Single and paired swaps in a nanobody against an IDEAL domain-containing protein

The target is an IDEAL domain-containing protein from Clostridium.

Target sequence: MKFMKKEKINKFRINLGAIGREEDKVYIDVEYSDRKDNKVKVGFSIGIYEYGIVSYVVGYEIDVNLDEDIEEVLFDEARRLHENGYFYSALELFYEELDYLETM
Starting nanobody (the binder): QVQLVETGGGLVQAGGSLRLSCATSGFRVSFNAVGWYRQAPGKERELVASIFLLNITDYADSVKGRFTISRDNAKNTISLEMNSLKPDDTAVYYCNILQSFFEEPKNWGQGTQVTVSS

Folding the sequences together gives this model.
């Protein structure tokens, strides 16, 4: 029996450096689809090297024209999210969860 | 262990409204992306509504403007308000954690049936 073919998923990582608590090293993982009808599905996750992926922060479709480099567009989108504080907020929530679990 | 209990489904006439609720345990909705899926007879399960950290939301085109996802962090619940329902919205509805657009979660509740008559 044959099921539907899965979408091909491409990935790259953006290192943010030691911006976490106690200089935890932080990165963004970007997962995206091939371009279809000038659109790419993308998901952004934040990770800490000590812990791995700690949050799936946001995902949506983004326009990527035929003459644009997909990873350049997605890198710029990650920059926009970072400048608006989305990844710092996700880190803060993770550390609150870690502290909460410590008291359980 | 993650547990998901969907409620609020039922039979409704086209143009009507329903509110679905999802009681969760084993994770906190405040720290996770979460969403609603649906599966119509003979079709693949599809993601129809998502709510992310900082309350950013996303919807499938087929439900945009008619459905609203929300969460109650204190009660650890997720809700789906469904307005202007159409027969094509007939499906079993499921809630879950979102970990990727590209992979479904492995653990599922029983879902709640929504049937929209013409």
């Amino acid at each position: 029996m044959k099921f539907m073919k899965k979408e091909k998923i491409n990935k790259f990582r953006i290192n943010l450096g030691a911006i976490g608590r106690e200089e935890d090293k932080v990165y963004i993982d970007v997962e995206y689809s091939d371009r279809k009808d000038n659109k790419v599905k993308v998901g952004f996750s934040i990770g800490i090297y000590e812990y791995g992926i700690v949050s799936y922060v946001v995902g949506y479709e983004i326009d990527v024209n035929l003459d644009e480099d997909i990873e350049e567009v997605l890198f710029d989108e990650a920059r926009r999210l970072h400048e608006n504080g989305y990844f710092y907020s996700a880190l803060e929530l993770f550390y609150e969860e870690l502290d909460y679990l410590e008291t359980m | 262990q993650v547990q998901l209990v969907e409620t609020g489904g039922g039979l409704v006439q086209a143009g009507g409204s329903l509110r679905l609720s999802c009681a969760t345990s084993g994770f906190r909705v405040s720290f996770n992306a979460v969403g609603w899926y649906r599966q119509a007879p003979g079709k693949e399960r599809e993601l129809v509504a998502s709510i992310f950290l900082l309350n950013i939301t996303d919807y499938a085109d087929s439900v945009k403007g008619r459905f609203t996802i929300s969460r109650d962090n204190a009660k650890n619940t997720i809700s789906l308000e469904m307005n202007s329902l159409k027969p094509d919205d007939t499906a079993v509805y499921y809630c879950n954690i979102l970990q990727s657009f590209f992979e479904e979660p492995k653990n599922w509740g029983q879902g709640t049936q929504v049937t929209v008559s013409s």

All structures and outcomes here are computed, not measured: the effect of each swap is inferred from how a structure prediction model rates the interface. Residues are numbered sequentially along each chain.

Step 1. Q: The incumbent, for now the starting nanobody, has F52 in CDR2, packed against the target's Y56, V57, V58 and G59. Take F52->S: does predicted binding go down? A: Yes, it is predicted to go down, and by a lot, so the incumbent stays. The model finds no placement for S52 that it trusts. Serine is small and polar, so it probably cannot replace the greasy surface that phenylalanine offers this strand.

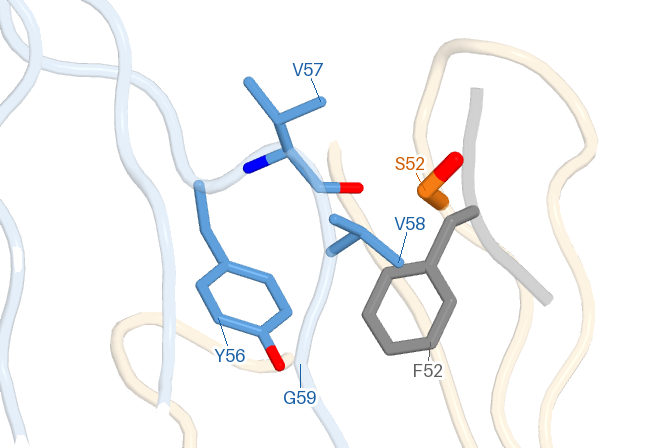
Close-up of F52->S, with the old side chain in gray, the new one in orange and the target's Y56, V57, V58 and G59 in blue. These views use one predicted model apiece and draw its polar contacts as dashes; the text follows the consensus of the predictions, so the two can differ.

Step 2. Q: Binder residue I56, also in CDR2, packs on the target's V58 and Y86. What is the expected affinity change for I56->D? A: An increase, and a plain one, so D56 joins the incumbent. The new side chain still lies against V58 and Y86 and adds a hydrogen bond to Y86. A polar partner for that tyrosine's hydroxyl is the likely gain.

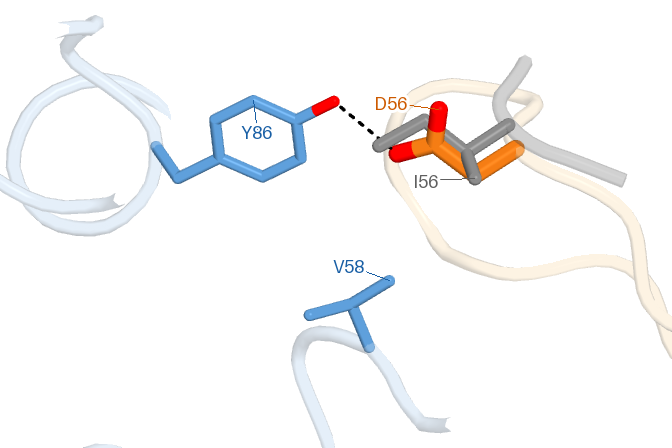
Close-up of I56->D beside the target's V58 and Y86.

Step 3. Q: Two swaps come together: L53->I in CDR2, where L53 packs on the target's L93, and S100->E in CDR3, where S100 hydrogen-bonds to the target's E31. What does the pair do to the strength of the modelled complex? A: It weakens it greatly, and the incumbent is kept. Neither new residue gets a dependable position. E100 would bring a negative charge towards E31, which may repel it, but this step cannot separate the two swaps.

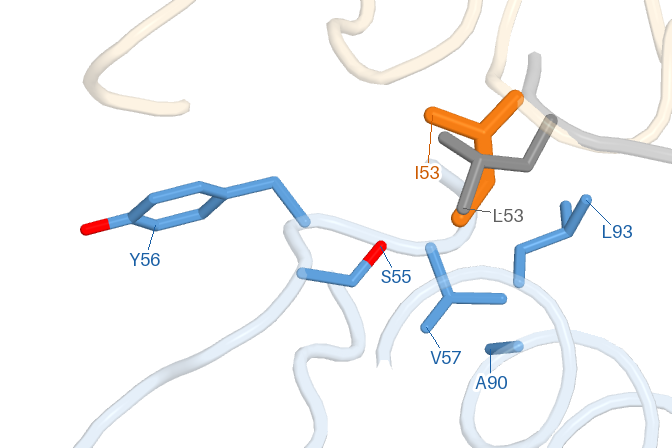
Close-up of L53->I with the target's S55, Y56, V57, A90 and L93.

Step 4. Q: Next, L54->Y and F101->Y together. L54 packs on the target's Y86 and S89; F101 packs on K41, V42, G59 and Y60, and its backbone hydrogen-bonds to Y56. Where does the double variant land relative to the incumbent? A: Far below it, by prediction, so neither swap is carried forward. The model cannot place either tyrosine reliably. Both swaps put a polar hydroxyl where the binder had a purely greasy side chain, which may be unwelcome, but the blame cannot be divided.

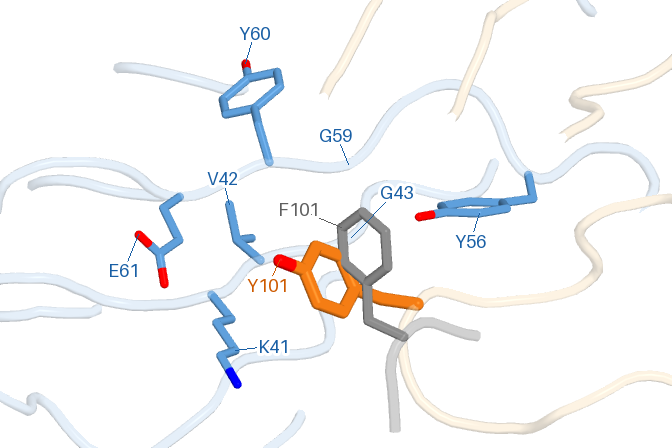
Close-up of F101->Y with the target's K41, V42, G43, Y56, G59, Y60 and E61.

Step 5. Q: L53 returns, this time alone. How would binding shift if the binder, whose L53 packs on the target's L93, took on L53->F? A: It would probably weaken, and heavily; the incumbent holds. F53 has no clear predicted position. Phenylalanine is as greasy as leucine but bulkier, so size is the likelier problem.

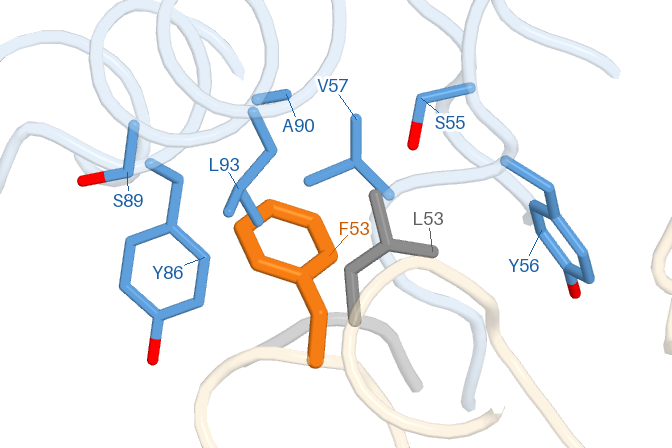
Close-up of L53->F with the target's S55, Y56, V57, Y86, S89, A90 and L93.

Step 6. Q: F52->L is paired with D58->T. F52 packs on the target's Y56, V57, V58 and G59, while D58 forms a salt bridge with K41. Rate the pair as positive, negative or null for affinity. A: Negative, most likely, and strongly so; the incumbent is unchanged. Neither replacement is placed with confidence. Leucine gives up the aromatic ring and threonine gives up the charge, and either loss could matter.

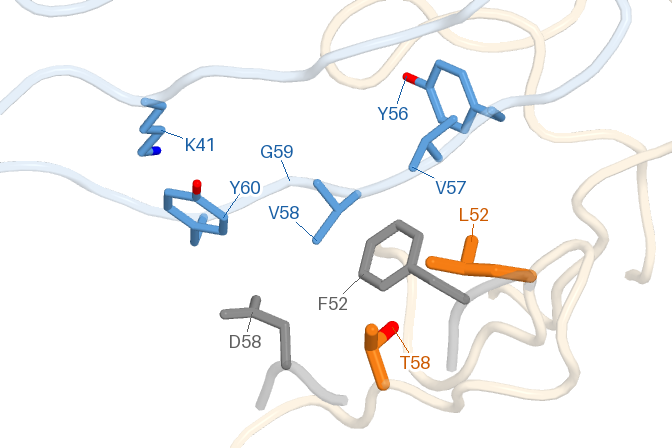
Close-up of F52->L and D58->T with the target's K41, Y56, V57, V58, G59 and Y60.

Step 7. Q: R28->Y in CDR1 comes with L53->I. R28 packs on the target's E97 and Y100 and makes a salt bridge with E97; L53 packs on L93. Is predicted binding going down after this? A: Yes, it goes down sharply, and the incumbent remains. Both new residues are left without a reliable position. Tyrosine cannot keep the charge pairing with E97, a plausible cause, though the swaps were made together.

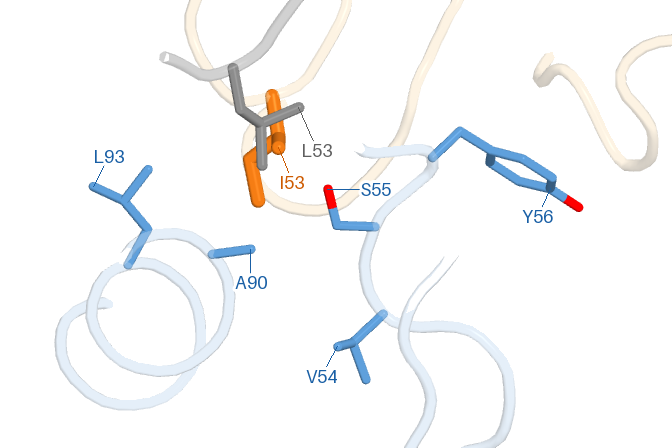
Close-up of L53->I with the target's V54, S55, Y56, A90 and L93.

Step 8. Q: F101 packs on the target's K41, V42, G59 and Y60, with a backbone hydrogen bond to Y56. What is the expected affinity change for F101->W? A: None to speak of, so the incumbent keeps F101. W101 still packs on K41, V42 and G59, and its backbone now hydrogen-bonds to both E31 and Y56. Its side chain adds hydrogen bonds to Y56 and to the backbone of V42. Contact with Y60 is lost, as is the binder's F102 packing on K41, so gains and losses may roughly cancel.

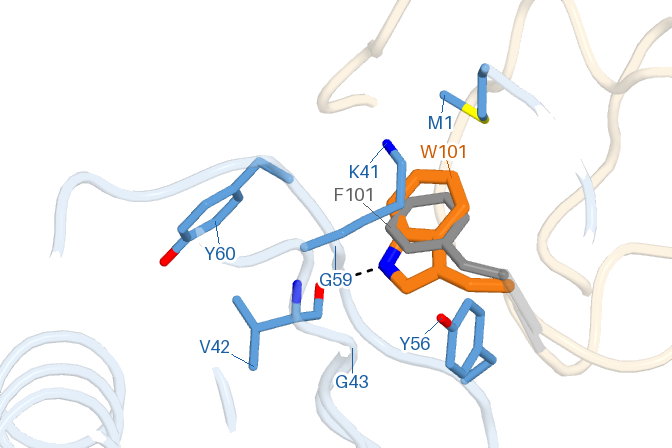
Close-up of F101->W with the target's M1, K41, V42, G43, Y56, G59 and Y60.

Step 9. Q: F31->H in CDR1 and L54->I in CDR2 are tried together. F31 packs on the target's L93 and E97, L54 on Y86 and S89. What do they do to the strength of the complex? A: They are predicted to weaken it plainly, and the incumbent stays. Yet the old contacts persist, and H31 and R28 each gain a hydrogen bond at E96. The only listed loss is D56 packing on V58, so the contacts do not really explain the drop.

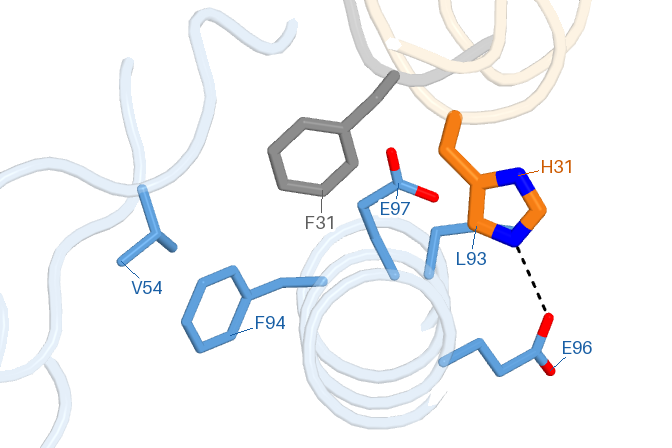
Close-up of F31->H with the target's V54, L93, F94, E96 and E97.

Step 10. Q: In CDR3, F102 packs on the target's E31, Y32, S33 and K41. Where does F102->V land relative to the incumbent? A: Below it, by a plain predicted margin, so F102 is retained. V102 reaches only I9. F101 picks up E31 and Y32 but loses G59, and the salt bridge from D58 to K41 disappears. Valine is probably too small to cover what phenylalanine covered.

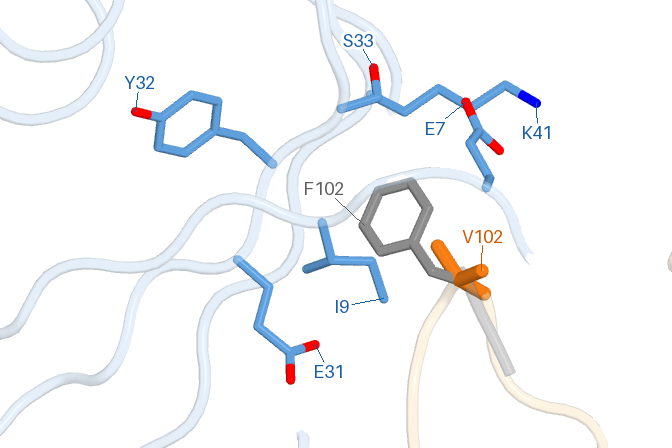
Close-up of F102->V with the target's E7, I9, E31, Y32, S33 and K41.

Step 11. Q: D56, in place since step 2, packs on the target's V58 and Y86 and hydrogen-bonds to Y86. How would binding shift with D56->S? A: It would likely weaken, plainly, so D56 stays. S56 has no settled predicted position. Serine is polar too, but shorter and uncharged, so being polar is probably not enough here.

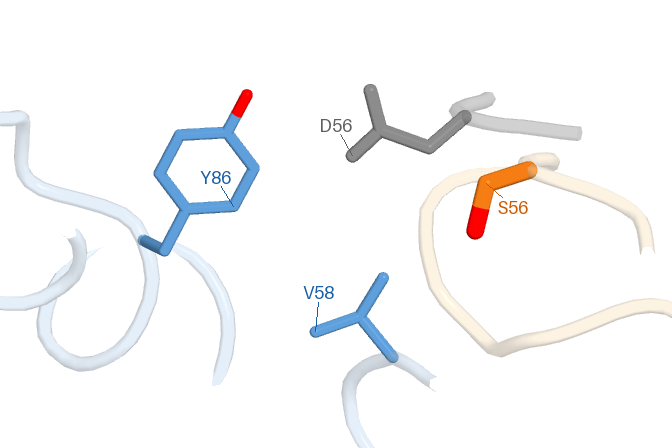
Close-up of D56->S beside the target's V58 and Y86.

Step 12. Q: L53->I now comes alone, with L53 still packed on the target's L93. Is it positive, negative or null for affinity? A: Positive, most likely, by a plain margin, and I53 enters the incumbent. It packs on V57, A90 and L93, and the binder's F31 also reaches E96. Isoleucine is as greasy as leucine but branched differently, which may suit this spot. The losses in steps 3 and 7 therefore probably trace to S100->E and R28->Y, or to how each combined with I53.

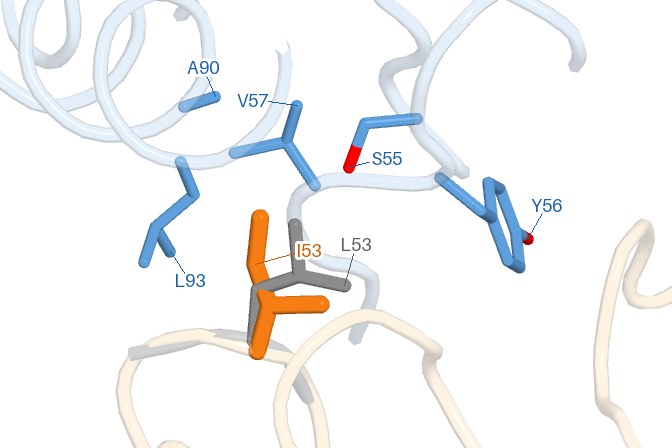
Close-up of L53->I with the target's S55, Y56, V57, A90 and L93.

Step 13. Q: F52, packed on the target's Y56, V57, V58 and G59, is swapped again: F52->H. Does predicted binding go down? A: Yes, a long way down, and the incumbent keeps F52. The model offers no credible position for H52. Histidine has a ring, but a smaller and more polar one, so a ring alone does not seem to be enough.

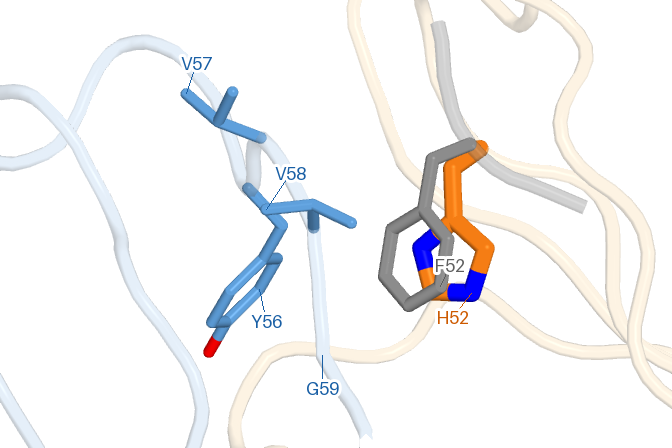
Close-up of F52->H with the target's Y56, V57, V58 and G59.

Step 14. Q: L98 in CDR3 packs on the target's Y56. What is the expected affinity change for L98->I? A: A decrease, a plain one, so L98 stays. I98 still packs on Y56, but the salt bridge between the binder's D58 and the target's K41 is gone. Why so small a change in shape should cost this much is not clear from the contacts.

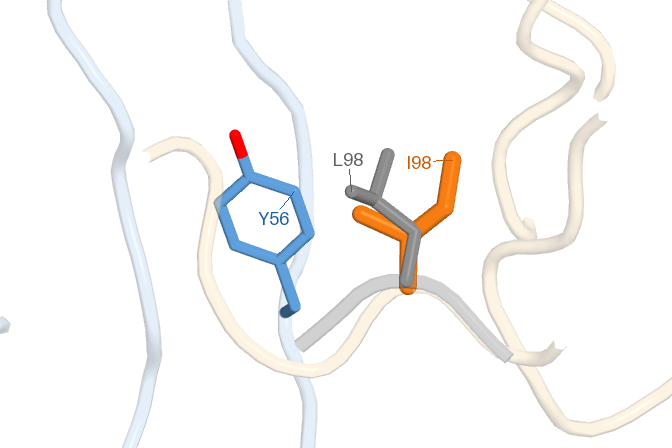
Close-up of L98->I beside the target's Y56.

Step 15. Q: S100->N and F102->L are made together. S100 hydrogen-bonds to the target's E31; F102 packs on E31, Y32, S33 and K41. What happens to the strength of the complex? A: It is predicted to weaken plainly, and the incumbent stands. N100 makes only slight contact with Y56, and L102, like V102 before it, packs on I9 alone. F101 loses its backbone hydrogen bond to Y56 and its packing on G59, and D58 loses K41. Losing the ring at 102 is a likely part of this, but the share due to N100 is unknown.

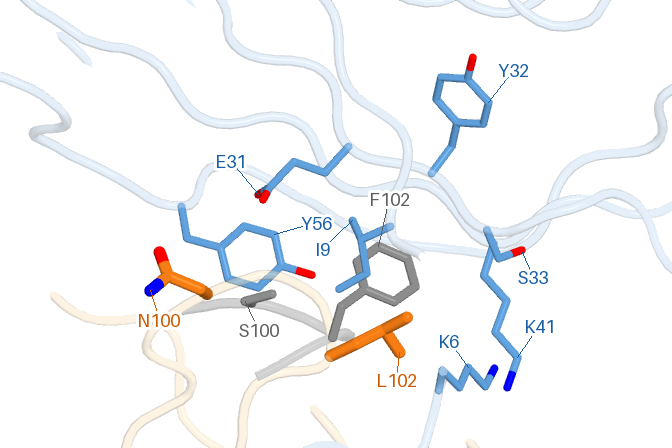
Close-up of F102->L and S100->N with the target's K6, I9, E31, Y32, S33, K41 and Y56.

Step 16. Q: L98, which packs on the target's Y56, is swapped for a much larger residue: L98->W. Where does it land relative to the incumbent? A: Far below, by prediction, so L98 is kept. W98 cannot be positioned with any certainty. Tryptophan is probably too bulky for this place.

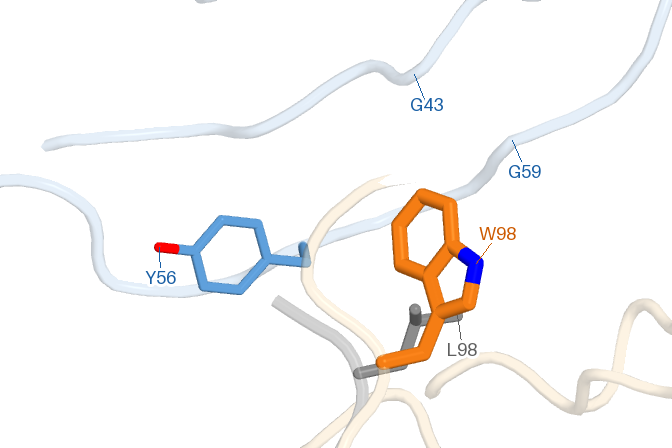
Close-up of L98->W with the target's G43, Y56 and G59.

Step 17. Q: L54 packs on the target's Y86 and S89. How would binding shift with L54->F alone? A: It would probably weaken severely, and the incumbent is untouched. F54 is left without a trusted position. With no polarity added, the extra bulk of the ring is the likely fault.

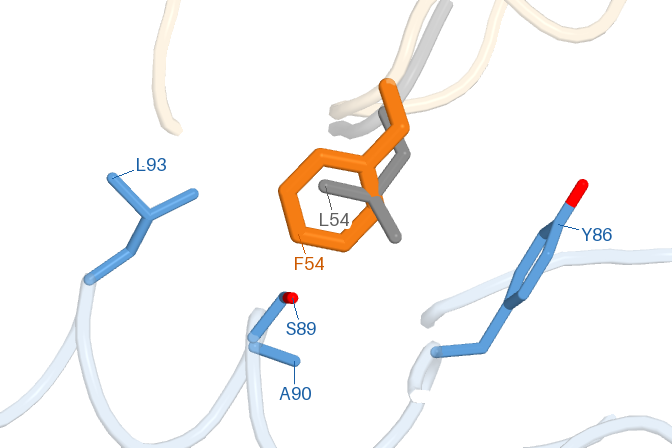
Close-up of L54->F with the target's Y86, S89, A90 and L93.

Step 18. Q: D58 holds a salt bridge with the target's K41. Rate D58->V: positive, negative or null for affinity? A: Null, most likely, so the incumbent keeps D58. V58 only grazes G59 and Y60, and the binder also loses A33 packing on Y56 and F101 packing on V42. The salt bridge is evidently not decisive in the prediction, perhaps because it sits in water-exposed surroundings or because valine's greasy surface makes up for it.

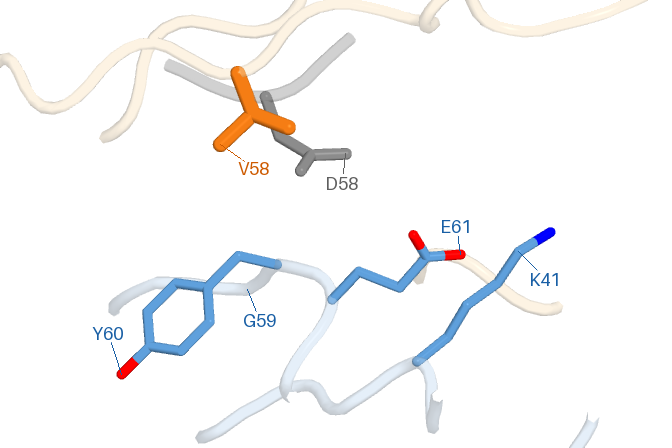
Close-up of D58->V with the target's K41, G59, Y60 and E61.

Step 19. Q: Last come F31->L and Q99->V together. F31 packs on the target's L93, E96 and E97, and Q99 makes slight contact with Y56. Does predicted binding go down? A: No, it goes up instead, plainly, and both swaps are carried forward. L31 keeps L93 and E97 but drops E96, and V99 touches Y56 as lightly as before. The contacts do not explain the gain, and it cannot be assigned to either swap.

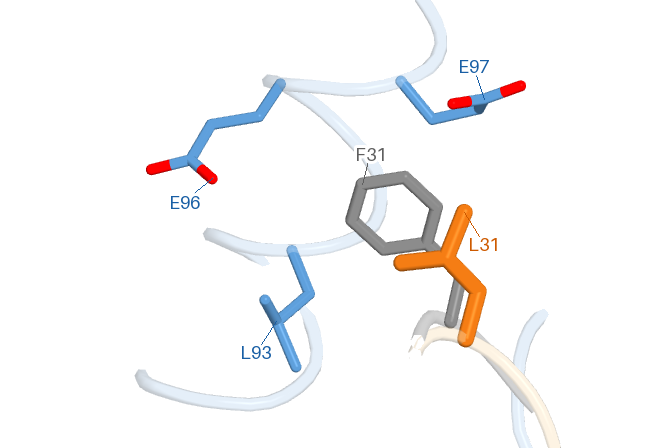
Close-up of F31->L with the target's L93, E96 and E97.

The overall best is the design from step 19, which carries F31->L, L53->I, I56->D and Q99->V and is predicted to be far better than the start.

Final nanobody: QVQLVETGGGLVQAGGSLRLSCATSGFRVSLNAVGWYRQAPGKERELVASIFILNDTDYADSVKGRFTISRDNAKNTISLEMNSLKPDDTAVYYCNILVSFFEEPKNWGQGTQVTVSS

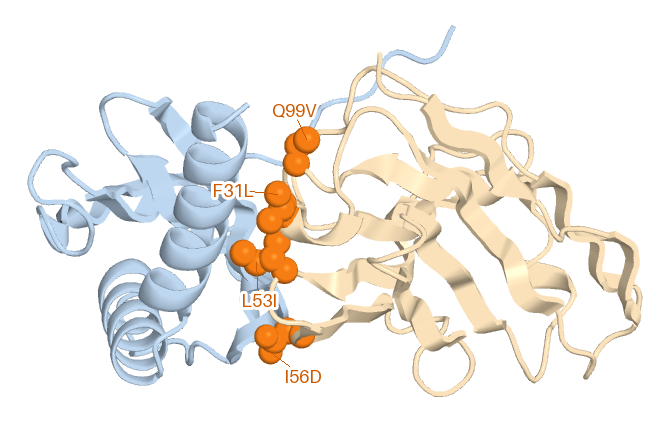
The whole final complex, with the target in pale blue, the binder in pale orange and the side chains that differ from the start as orange spheres.

What this target wants from a binder, as far as the predictions go, is a greasy core with well-chosen polar contacts around it. F52 carries the centre, against the target's Y56 to G59: serine and histidine each fail badly there, and leucine fails alongside D58->T. F102 should also stay a phenylalanine, since valine loses ground and leucine does so in company with S100->N. At 101 a large aromatic is favored, with tryptophan about equal to phenylalanine; tyrosine was seen only in a failed pair.

Near the target's helix residues Y86, S89, A90 and L93, the predictions favor mid-sized greasy side chains: isoleucine at 53 and leucine at 54. Phenylalanine is heavily penalized at both. Leucine is also best at 98, where isoleucine is worse and tryptophan much worse. Leucine at 31 looks acceptable, though it was tested only with Q99->V.

For polar contacts, aspartate at 56 beats both isoleucine and serine beside Y86. R28 is worth keeping opposite E97, and an acid at 100 is best avoided near E31, though both of these lessons rest on paired swaps. D58 looks optional, since valine does about as well.